# Nanobody design against a Deltaproteobacteria nucleotidyltransferase domain

The target was a nucleotidyltransferase domain-containing protein from a Deltaproteobacteria bacterium, and the sequence used may represent only one of its domains.

Target sequence: MRHIISLSSVKAIYLNREELLEELKKACEDALKKFPTIREILLFGSLARGEETGLSDIDLFIVAENLPDNPFERIKPYFDFFADRLKIGIDIIVVNPSEKENFKELLKNSLPLIVRSKEV

Starting nanobody (VHH): QVQLVESGGGLVQAGGSLRLSCAASGRTSDINLMGWFRQAPGKERESVAAIQPRTGSAHYADSVKGRFTISRDNSKNTVYLQMNSLKPEDTAVYYCAALVYFFGRRASSEIYWGQGTQVTVSS

The two are predicted to dock like this:
């Protein structure tokens, strides 16, 4: 089952899902250092379900505290961070812990990348 | 470049309804988030509602939840704000905004703004 994710000429090319997930996990660890209010990061969508194609974006769900009310201010810093490190199409949802409950169906088959138990 | 054109503003009585539209043109395939802000005289610009086109995920300010609904027609690159049960405190200039991805030597994003449309709610 080797999937190659490829994009435009200025984007990174990953040989398979395992390579992409490894780089994503590294990026998540670095994100905790830059954004200390992060509680969780989950992968959702086709990549989490193993249904990715060469055109699939990464779908990230971030739970963090002390977020601004403005959703543009919520998303932009995280998008810029991950997009620059991974150079692949990324969609990001960023919510407070209390808002996570509204996304149960979206997260049904998600893959947790960072979980809330210690400072990681 | 992305251009945003708002329409649908006007004068309405309290309790009434208006529907705002924002049509995006240009490099619309790179839009990640679209939404509405408003600014009343003497106040800071505040977010009202936003929607992610790919997932359909929507966010609303507490002051408008249950009264306003954001939606998108992806085939027209247009978002709509249905404003019901309008109150005088909803009076403001409403601005459409889009968060646009750029993939080049570095990947980043930028916020594009419309010109704004006046909404006035009278008693």
């Amino acid at each position: 089952m080797r999937h190659i994710i490829s994009l435009s000429s200025v984007k990174a090319i990953y040989l398979n899902r395992e390579e992409l997930l490894e780089e994503l996990k590294k990026a998540c660890e670095d994100a905790l250092k830059k954004f200390p209010t992060i509680r969780e990061i989950l992968l959702f969508g086709s990549l989490a379900r193993g249904e990715e194609t060469g055109l699939s974006d990464i779908d990230l769900f971030i739970v963090a505290e002390n977020l601004p009310d403005n959703p543009f201010e919520r998303i932009k810093p995280y998008f810029d961070f991950f997009a620059d490190r991974l150079k692949i199409g990324i969609d990001i949802i960023v919510v407070n812990p209390s808002e996570k409950e509204n996304f149960k169906e979206l997260l049904k088959n998600s893959l947790p990348l960072i979980v809330r138990s210690k400072e990681v | 470049q992305v251009q945003l054109v708002e329409s649908g503003g006007g004068l309405v009585q309290a309790g009434g309804s208006l529907r705002l539209s924002c049509a995006a043109s240009g490099r619309t395939s790179d839009i990640n988030l679209m939404g509405w802000f408003r600014q009343a005289p003497g106040k800071e610009r505040e977010s009202v509602a936003a929607i992610q086109p790919r997932t359909g995920s929507a966010h609303y300010a507490d002051s408008v939840k249950g009264r306003f609904t954001i939606s998108r027609d992806n085939s027209k690159n247009t978002v709509y704000l249905q404003m019901n049960s309008l109150k005088p405190e909803d009076t403001a200039v409403y601005y459409c905004a889009a968060l646009v991805y750029f993939f080049g030597r570095r990947a980043s994003s930028e916020i594009y703004w419309g010109q704004g449309t006046q909404v006035t709610v009278s008693s």

The site combined a helical face, bearing target P71, F72, I75, K76, F79, D80 and A83, with a neighbouring strand running from I90 to I93. Target D59 and D91 formed an acidic patch near F44. Numbering is sequential along each chain and follows no antibody scheme.

All structures were predicted, and each effect came from comparing computed interfaces, with nothing measured. At each step, a script made one or two replacements in the template, meaning the best design so far.

## The helical face and the adjoining strand

The first step replaced A with I at binder position 50, in CDR2, which the structural model predicted would greatly decrease binding. Alanine had rested on target P71, and isoleucine reached F72 as well. However, binder Q52 lost its hydrogen bond to the target I92 backbone, and binder S47 and L99 lost contact with target N70 and K76, respectively. The extra bulk may have unsettled the surrounding fit, and the template stayed unchanged.

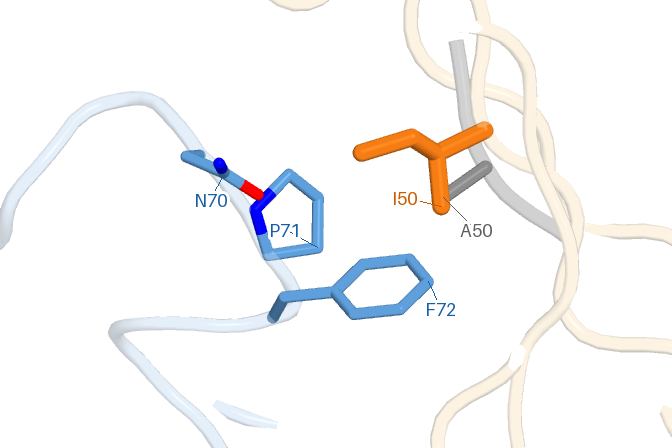
A to I at binder position 50 beside target N70, P71 and F72, with the old side chain gray, the new one orange and target residues blue. Each close-up shows one of several predicted models, with close polar atoms joined by dashes; only those that persist from model to model count as bonds in the text.

The variant with N to F at position 32 in CDR1 and S to R at position 109 in CDR3 was predicted to bind far less avidly than the template. Binder N32 had hydrogen-bonded to target D91, which phenylalanine's side chain cannot do. Binder S109 had lain against target F79 and bonded to K76 and D80. No reliable placement emerged for the variant, so the cause could not be traced to either replacement, and both were dropped.

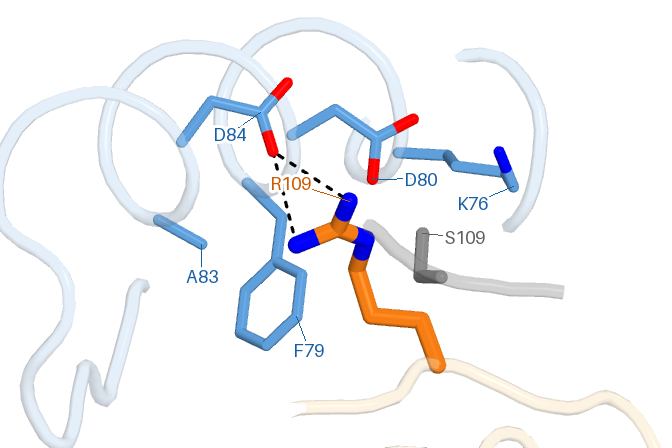
S to R at binder position 109, with target K76, F79, D80, A83 and D84.

Carrying L to G at position 33 in CDR1 and A to S at position 107 in CDR3, the modelled complex appeared less stable than the template's. Binder L33 had covered target P71, F72 and I75, whereas glycine only grazed F72. Serine kept alanine's contact with target A83. Although other contacts also shifted, the missing leucine was the more plausible cause. Neither replacement was kept.

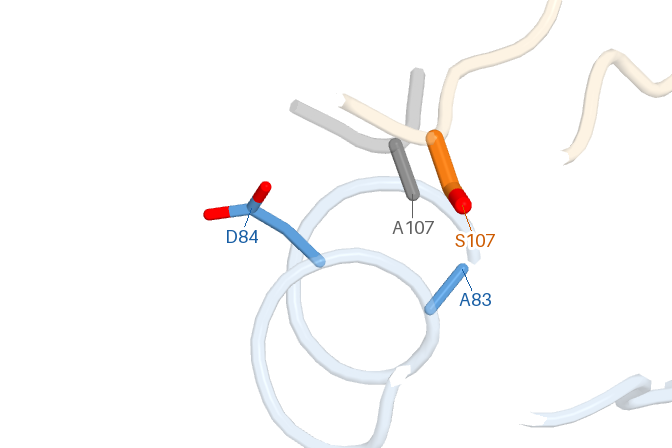
A to S at binder position 107, near target A83 and D84.

According to the model, Y to E at position 101 with A to G at position 107, both in CDR3, left binding about the same. Glutamate still lay against target F79 but lacked tyrosine's hydrogen bonds to D91 and the I90 backbone, and glycine only brushed the helix around A83. Binder N32 also lost its bond to target D91, while binder T55 gained contact with target I93 and binder S109 a bond to target K76. Tyrosine's bonds thus seemed dispensable here, but the template was retained.

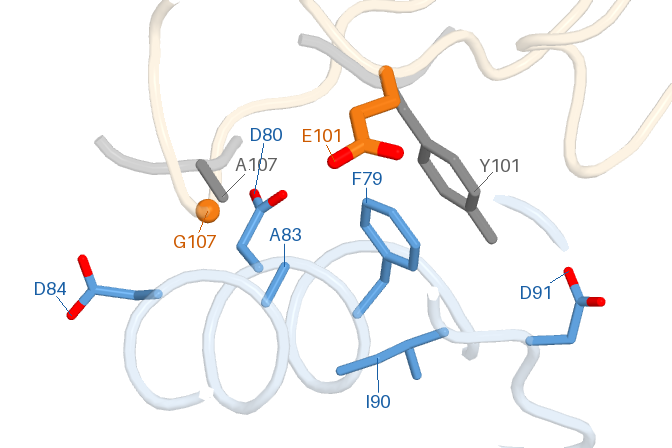
Y to E at binder position 101 and A to G at 107, with target F79, D80, A83, D84, I90 and D91.

## The acidic patch and its surroundings

With G to F at position 35 in CDR1 and R to N at position 54 in CDR2, the nanobody was expected to bind much less avidly than the template. Binder G35 had sat just within reach of target F72, perhaps leaving no room for a ring. Binder R54 had formed salt bridges with target D59 and D91, which neutral asparagine cannot reproduce. The model could not place the variant with confidence, so both explanations remained conjecture, and the pair was discarded.

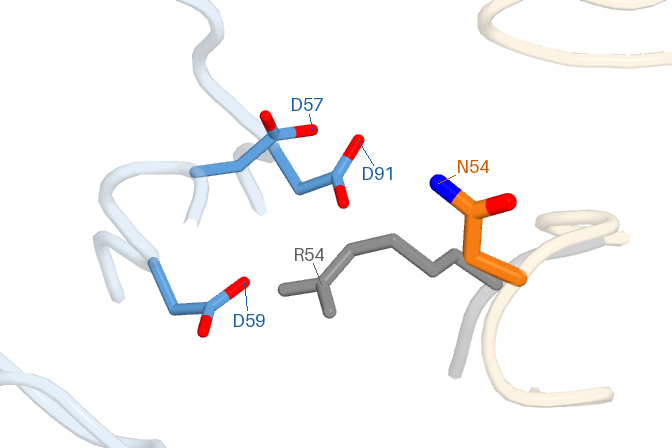
R to N at binder position 54 near target D57, D59 and D91, with the variant laid onto the earlier pose.

After Q to L at position 52 in CDR2, the predicted complex appeared about as stable as the template's. Glutamine's hydrogen bond to the target I92 backbone gave way to nonpolar contact with I93. Binder R105 and S109 gained bonds to target K87 and K76, respectively, while binder Y101 lost its bond to target I90. The gains and losses apparently balanced, and Q52 stayed.

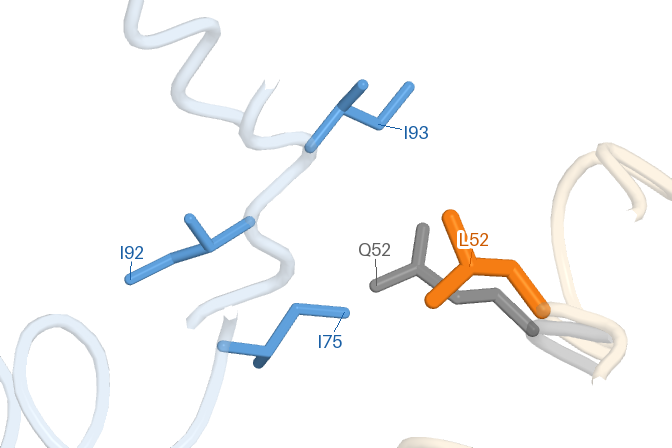
Q to L at binder position 52, with target I75, I92 and I93.

The next step combined A to I at position 50 with Y to L at position 101, and the model predicted increased binding. Isoleucine again touched target P71 and F72, while leucine kept the contact with F79 and gave up tyrosine's hydrogen bonds. Binder N32 took over the bond to the target I92 backbone from binder Q52, which now lay on target I93, and binder R54 gained contact with target F44.

This variant differed from that of the first step only at position 101, so leucine suited the I50 background far better than tyrosine. The smaller side chain may have let the nanobody settle differently, although it was never tried with A50. The pair became the new template.

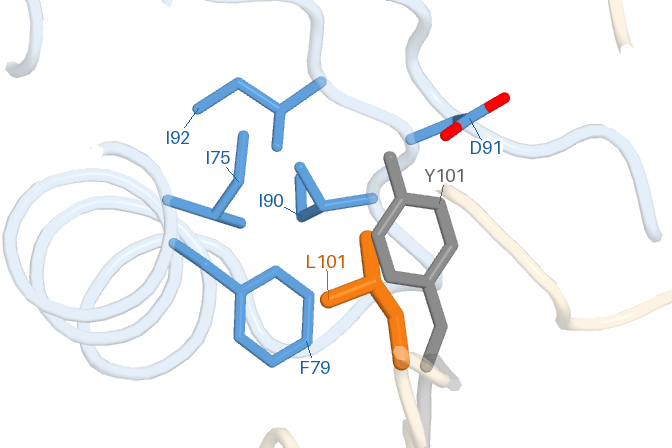
Y to L at binder position 101 near target I75, F79, I90, D91 and I92, with the old binder laid onto the new pose.

## Target P71, F72 and F79 and the surface near L106

Returning I to A at position 50, together with F to Y at position 102 in CDR3, gave a variant expected to bind far less avidly than the template. Alanine reached only target P71, and tyrosine lacked even phenylalanine's faint contact with F79. The nanobody shifted, undoing the new contacts of binder N32, Q52 and R54 with target I92, I93 and F44. This suggested that I50 helped hold the new arrangement, though the tyrosine could have contributed to the loss. Both replacements were rejected.

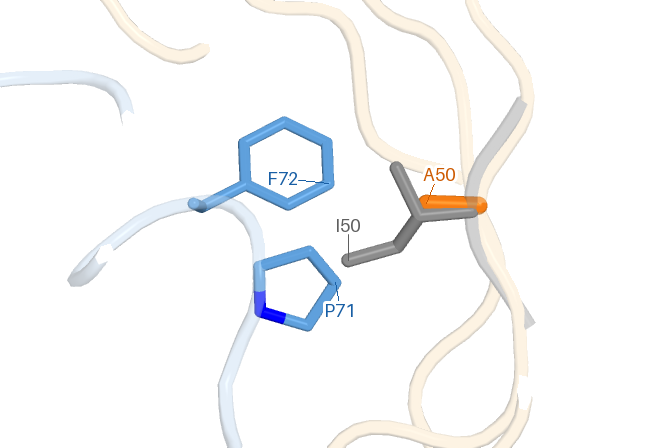
I to A at binder position 50 beside target P71 and F72, with the old binder laid onto the new pose.

Carrying T to R at position 55 in CDR2, the computed complex appeared much less stable. In the template, threonine had rested on target F103 and L106. Arginine lay against target F44 instead, and the nanobody moved: binder R54 left F44 and formed a salt bridge with target D57, while binder L33 lost target P71. A long, charged side chain probably fitted poorly against threonine's nonpolar partners, and T55 remained.

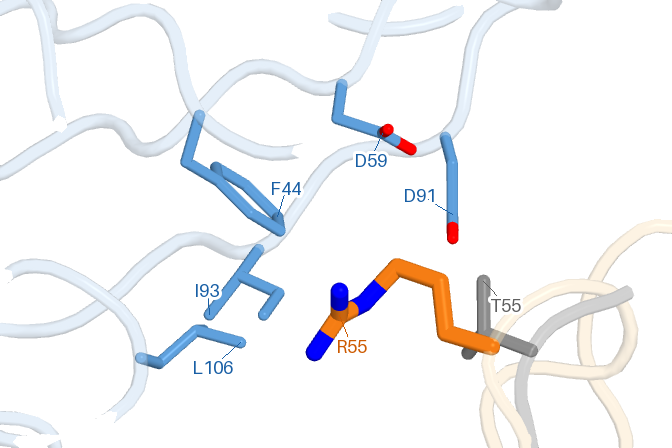
T to R at binder position 55 near target F44, D59, D91, I93 and L106, with the old binder laid onto the new pose.

The model indicated that S to W at position 109 decreased binding. By then, serine made only glancing contact with target K76 and F79. Tryptophan pressed against both and hydrogen-bonded to D80, but binder H59 lost its bond to the target D69 backbone. The local gains did not explain the result, although the large ring may have nudged the nanobody out of place. It was not adopted.

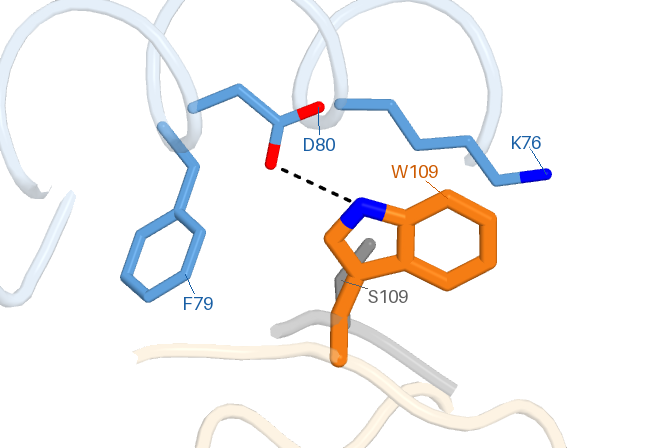
S to W at binder position 109, with target K76, F79 and D80.

The variant with L to V at position 33 and S to R at position 108 in CDR3 was predicted to bind far less avidly than the template. Valine kept target F72 but no longer reached P71 or I75. Position 108 stayed peripheral, with serine skimming target F79 and arginine D80. Binder Q52, T55 and H59 also lost contacts. As with glycine, shortening residue 33 was the likelier cause, though it was not isolated, and the pair was dropped.

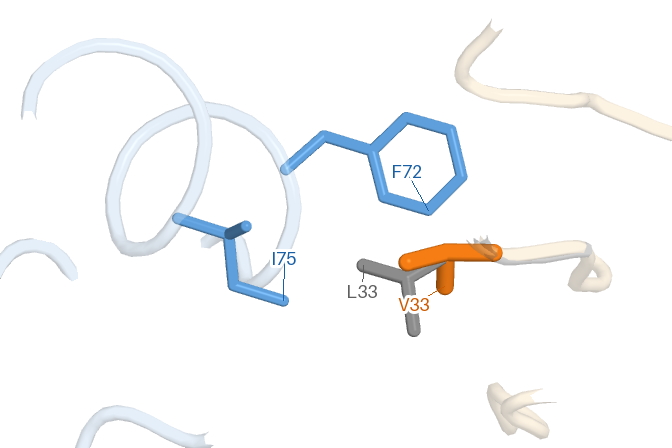
L to V at binder position 33 near target F72 and I75, with the old binder laid onto the new pose.

With S to V at position 109, the modelled complex appeared more stable than the template's. Valine turned serine's light touch into close packing against target K76 and F79, with no other contacts changing. A compact nonpolar group presumably suited the phenyl ring and lysine's hydrocarbon stem without tryptophan's bulk. V109 joined the template.

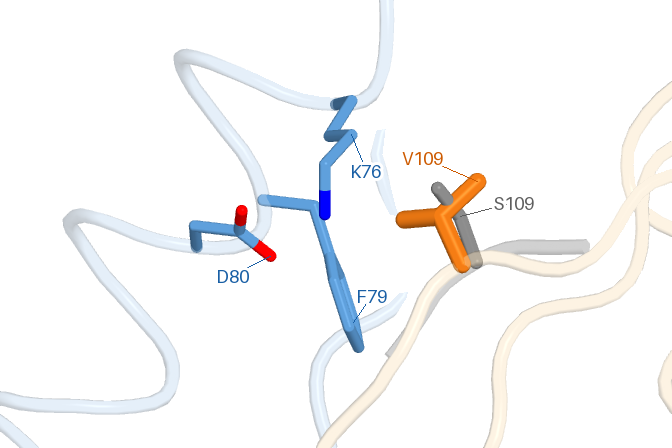
S to V at binder position 109, with target K76, F79 and D80.

## The centre and rim of the interface

According to the model, G to F at position 35 with R to T at position 54 sharply decreased binding. The variant had no dependable pose. Threonine could not supply arginine's salt bridges to target D59 and D91, and phenylalanine may have crowded target F72. Since both replacements of R54 came with F35, the two effects could not be separated. The template was unchanged.

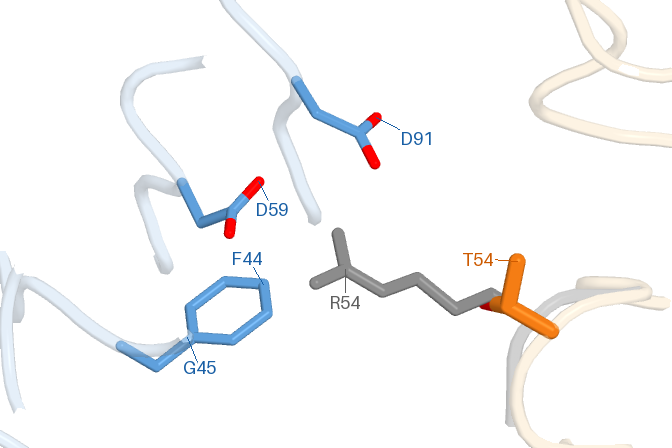
R to T at binder position 54 near target F44, G45, D59 and D91, with the variant laid onto the earlier pose.

Replacing D with G at position 30 in CDR1 and P with W at position 53 in CDR2 yielded a variant predicted to bind more avidly than the template. Neither position touched the target consistently before or after, so contacts offered no explanation. Altered loop flexibility or the removal of a negative charge might have helped. Both replacements were carried forward, with the credit unassigned.

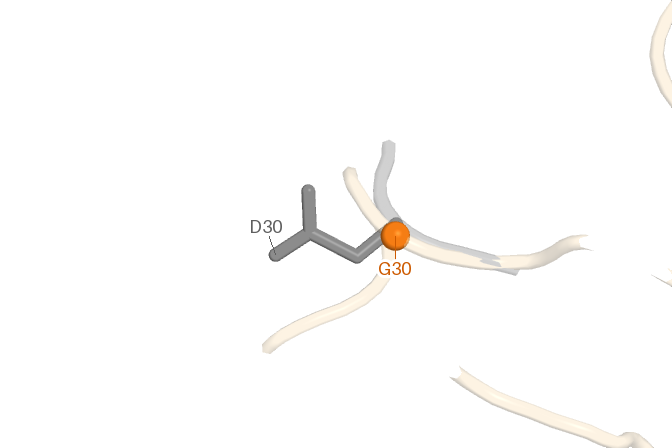
D to G at binder position 30, with no target residue close enough to be drawn.

Carrying L to P at position 33, the predicted complex appeared far less stable, and its arrangement was uncertain. Proline lacks the reach that let leucine span target P71, F72 and I75, and it also constrains the backbone. This lone replacement supported the importance of leucine suggested by the glycine and valine variants, and L33 stayed.

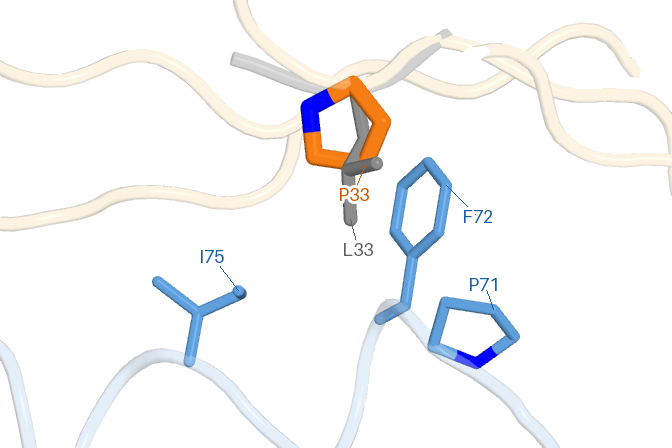
L to P at binder position 33 near target P71, F72 and I75, with the variant laid onto the earlier pose.

In the model, F to S at position 102 left binding essentially unaffected. Both side chains made only marginal contact with target F79, suggesting that the ring contributed little to the interface. The template kept F102.

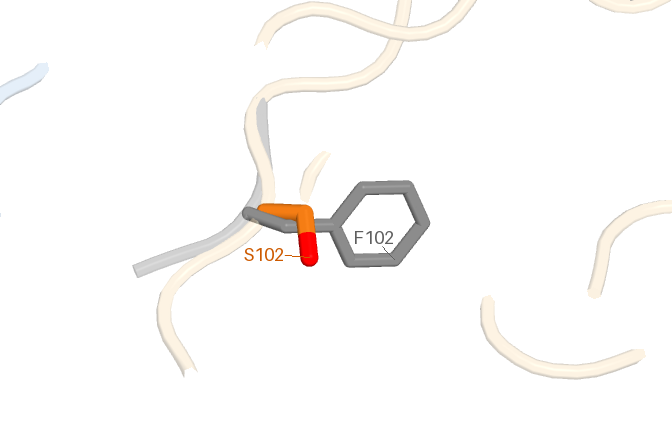
F to S at binder position 102, with no target residue close enough to be drawn.

The variant with T to L at position 55 and L to E at position 101 was expected to bind less avidly than the template. Leucine 55 kept target F103 and L106 and added I93. Glutamate stayed on target F79 and bonded to the I92 backbone, but brought its negative charge close to D91. Binder L33 lost target I75, and binder R54 lost target F44. Repulsion was a possible cause, but glutamate had been tolerated in the earlier arrangement, so any penalty would depend on context. Neither replacement was kept.

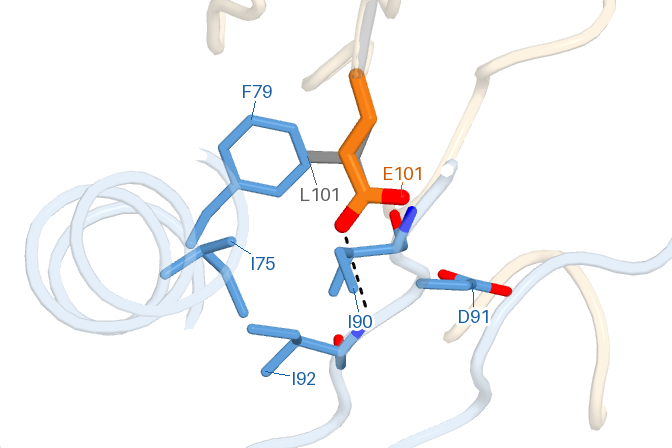
L to E at binder position 101, with target I75, F79, I90, D91 and I92.

## What the predictions favor at this site

The best design carried D to G at position 30, A to I at 50, P to W at 53, Y to L at 101 and S to V at 109. Its interface was modelled with confidence, and it was predicted to bind far better than the starting nanobody.

Final sequence: QVQLVESGGGLVQAGGSLRLSCAASGRTSGINLMGWFRQAPGKERESVAIIQWRTGSAHYADSVKGRFTISRDNSKNTVYLQMNSLKPEDTAVYYCAALVLFFGRRASVEIYWGQGTQVTVSS

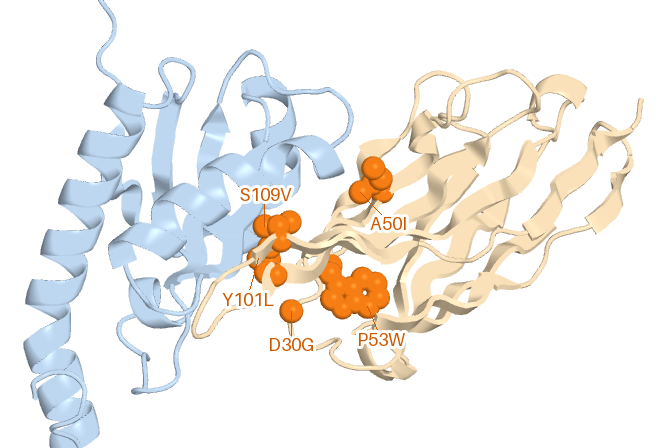
The final complex, with the target pale blue, the binder pale orange and the side chains that differ from the start as orange spheres.

The predictions favored broad nonpolar cover of the target's helical face. Binder L33 spanned target P71, F72 and I75, supported around F72 by binder F37, I50, A97, L99 and I111. Isoleucine at 50 was favored only in the company of leucine at 101, which lay on target F79. Position 109 did best with compact valine, and binder F103 covered target A83 and K87 to G89.

Along the strand, the best design retained binder N32 for hydrogen bonds to target D91 and the I92 backbone, and a positive R54 against target D59 and D91, though neither was varied alone. Small, uncharged binder T55 met target F103 and L106. Binder positions 52 and 102 tolerated leucine and serine, respectively, while G30 and W53 were favored together without steady contact.

The predictions argued against shortening L33 or replacing it with proline, against arginine at 55 and against tryptophan at 109. More tentatively, they disfavored a ring at 35, loss of the charge at 54, and an acidic side chain at 101 where it would approach target D91.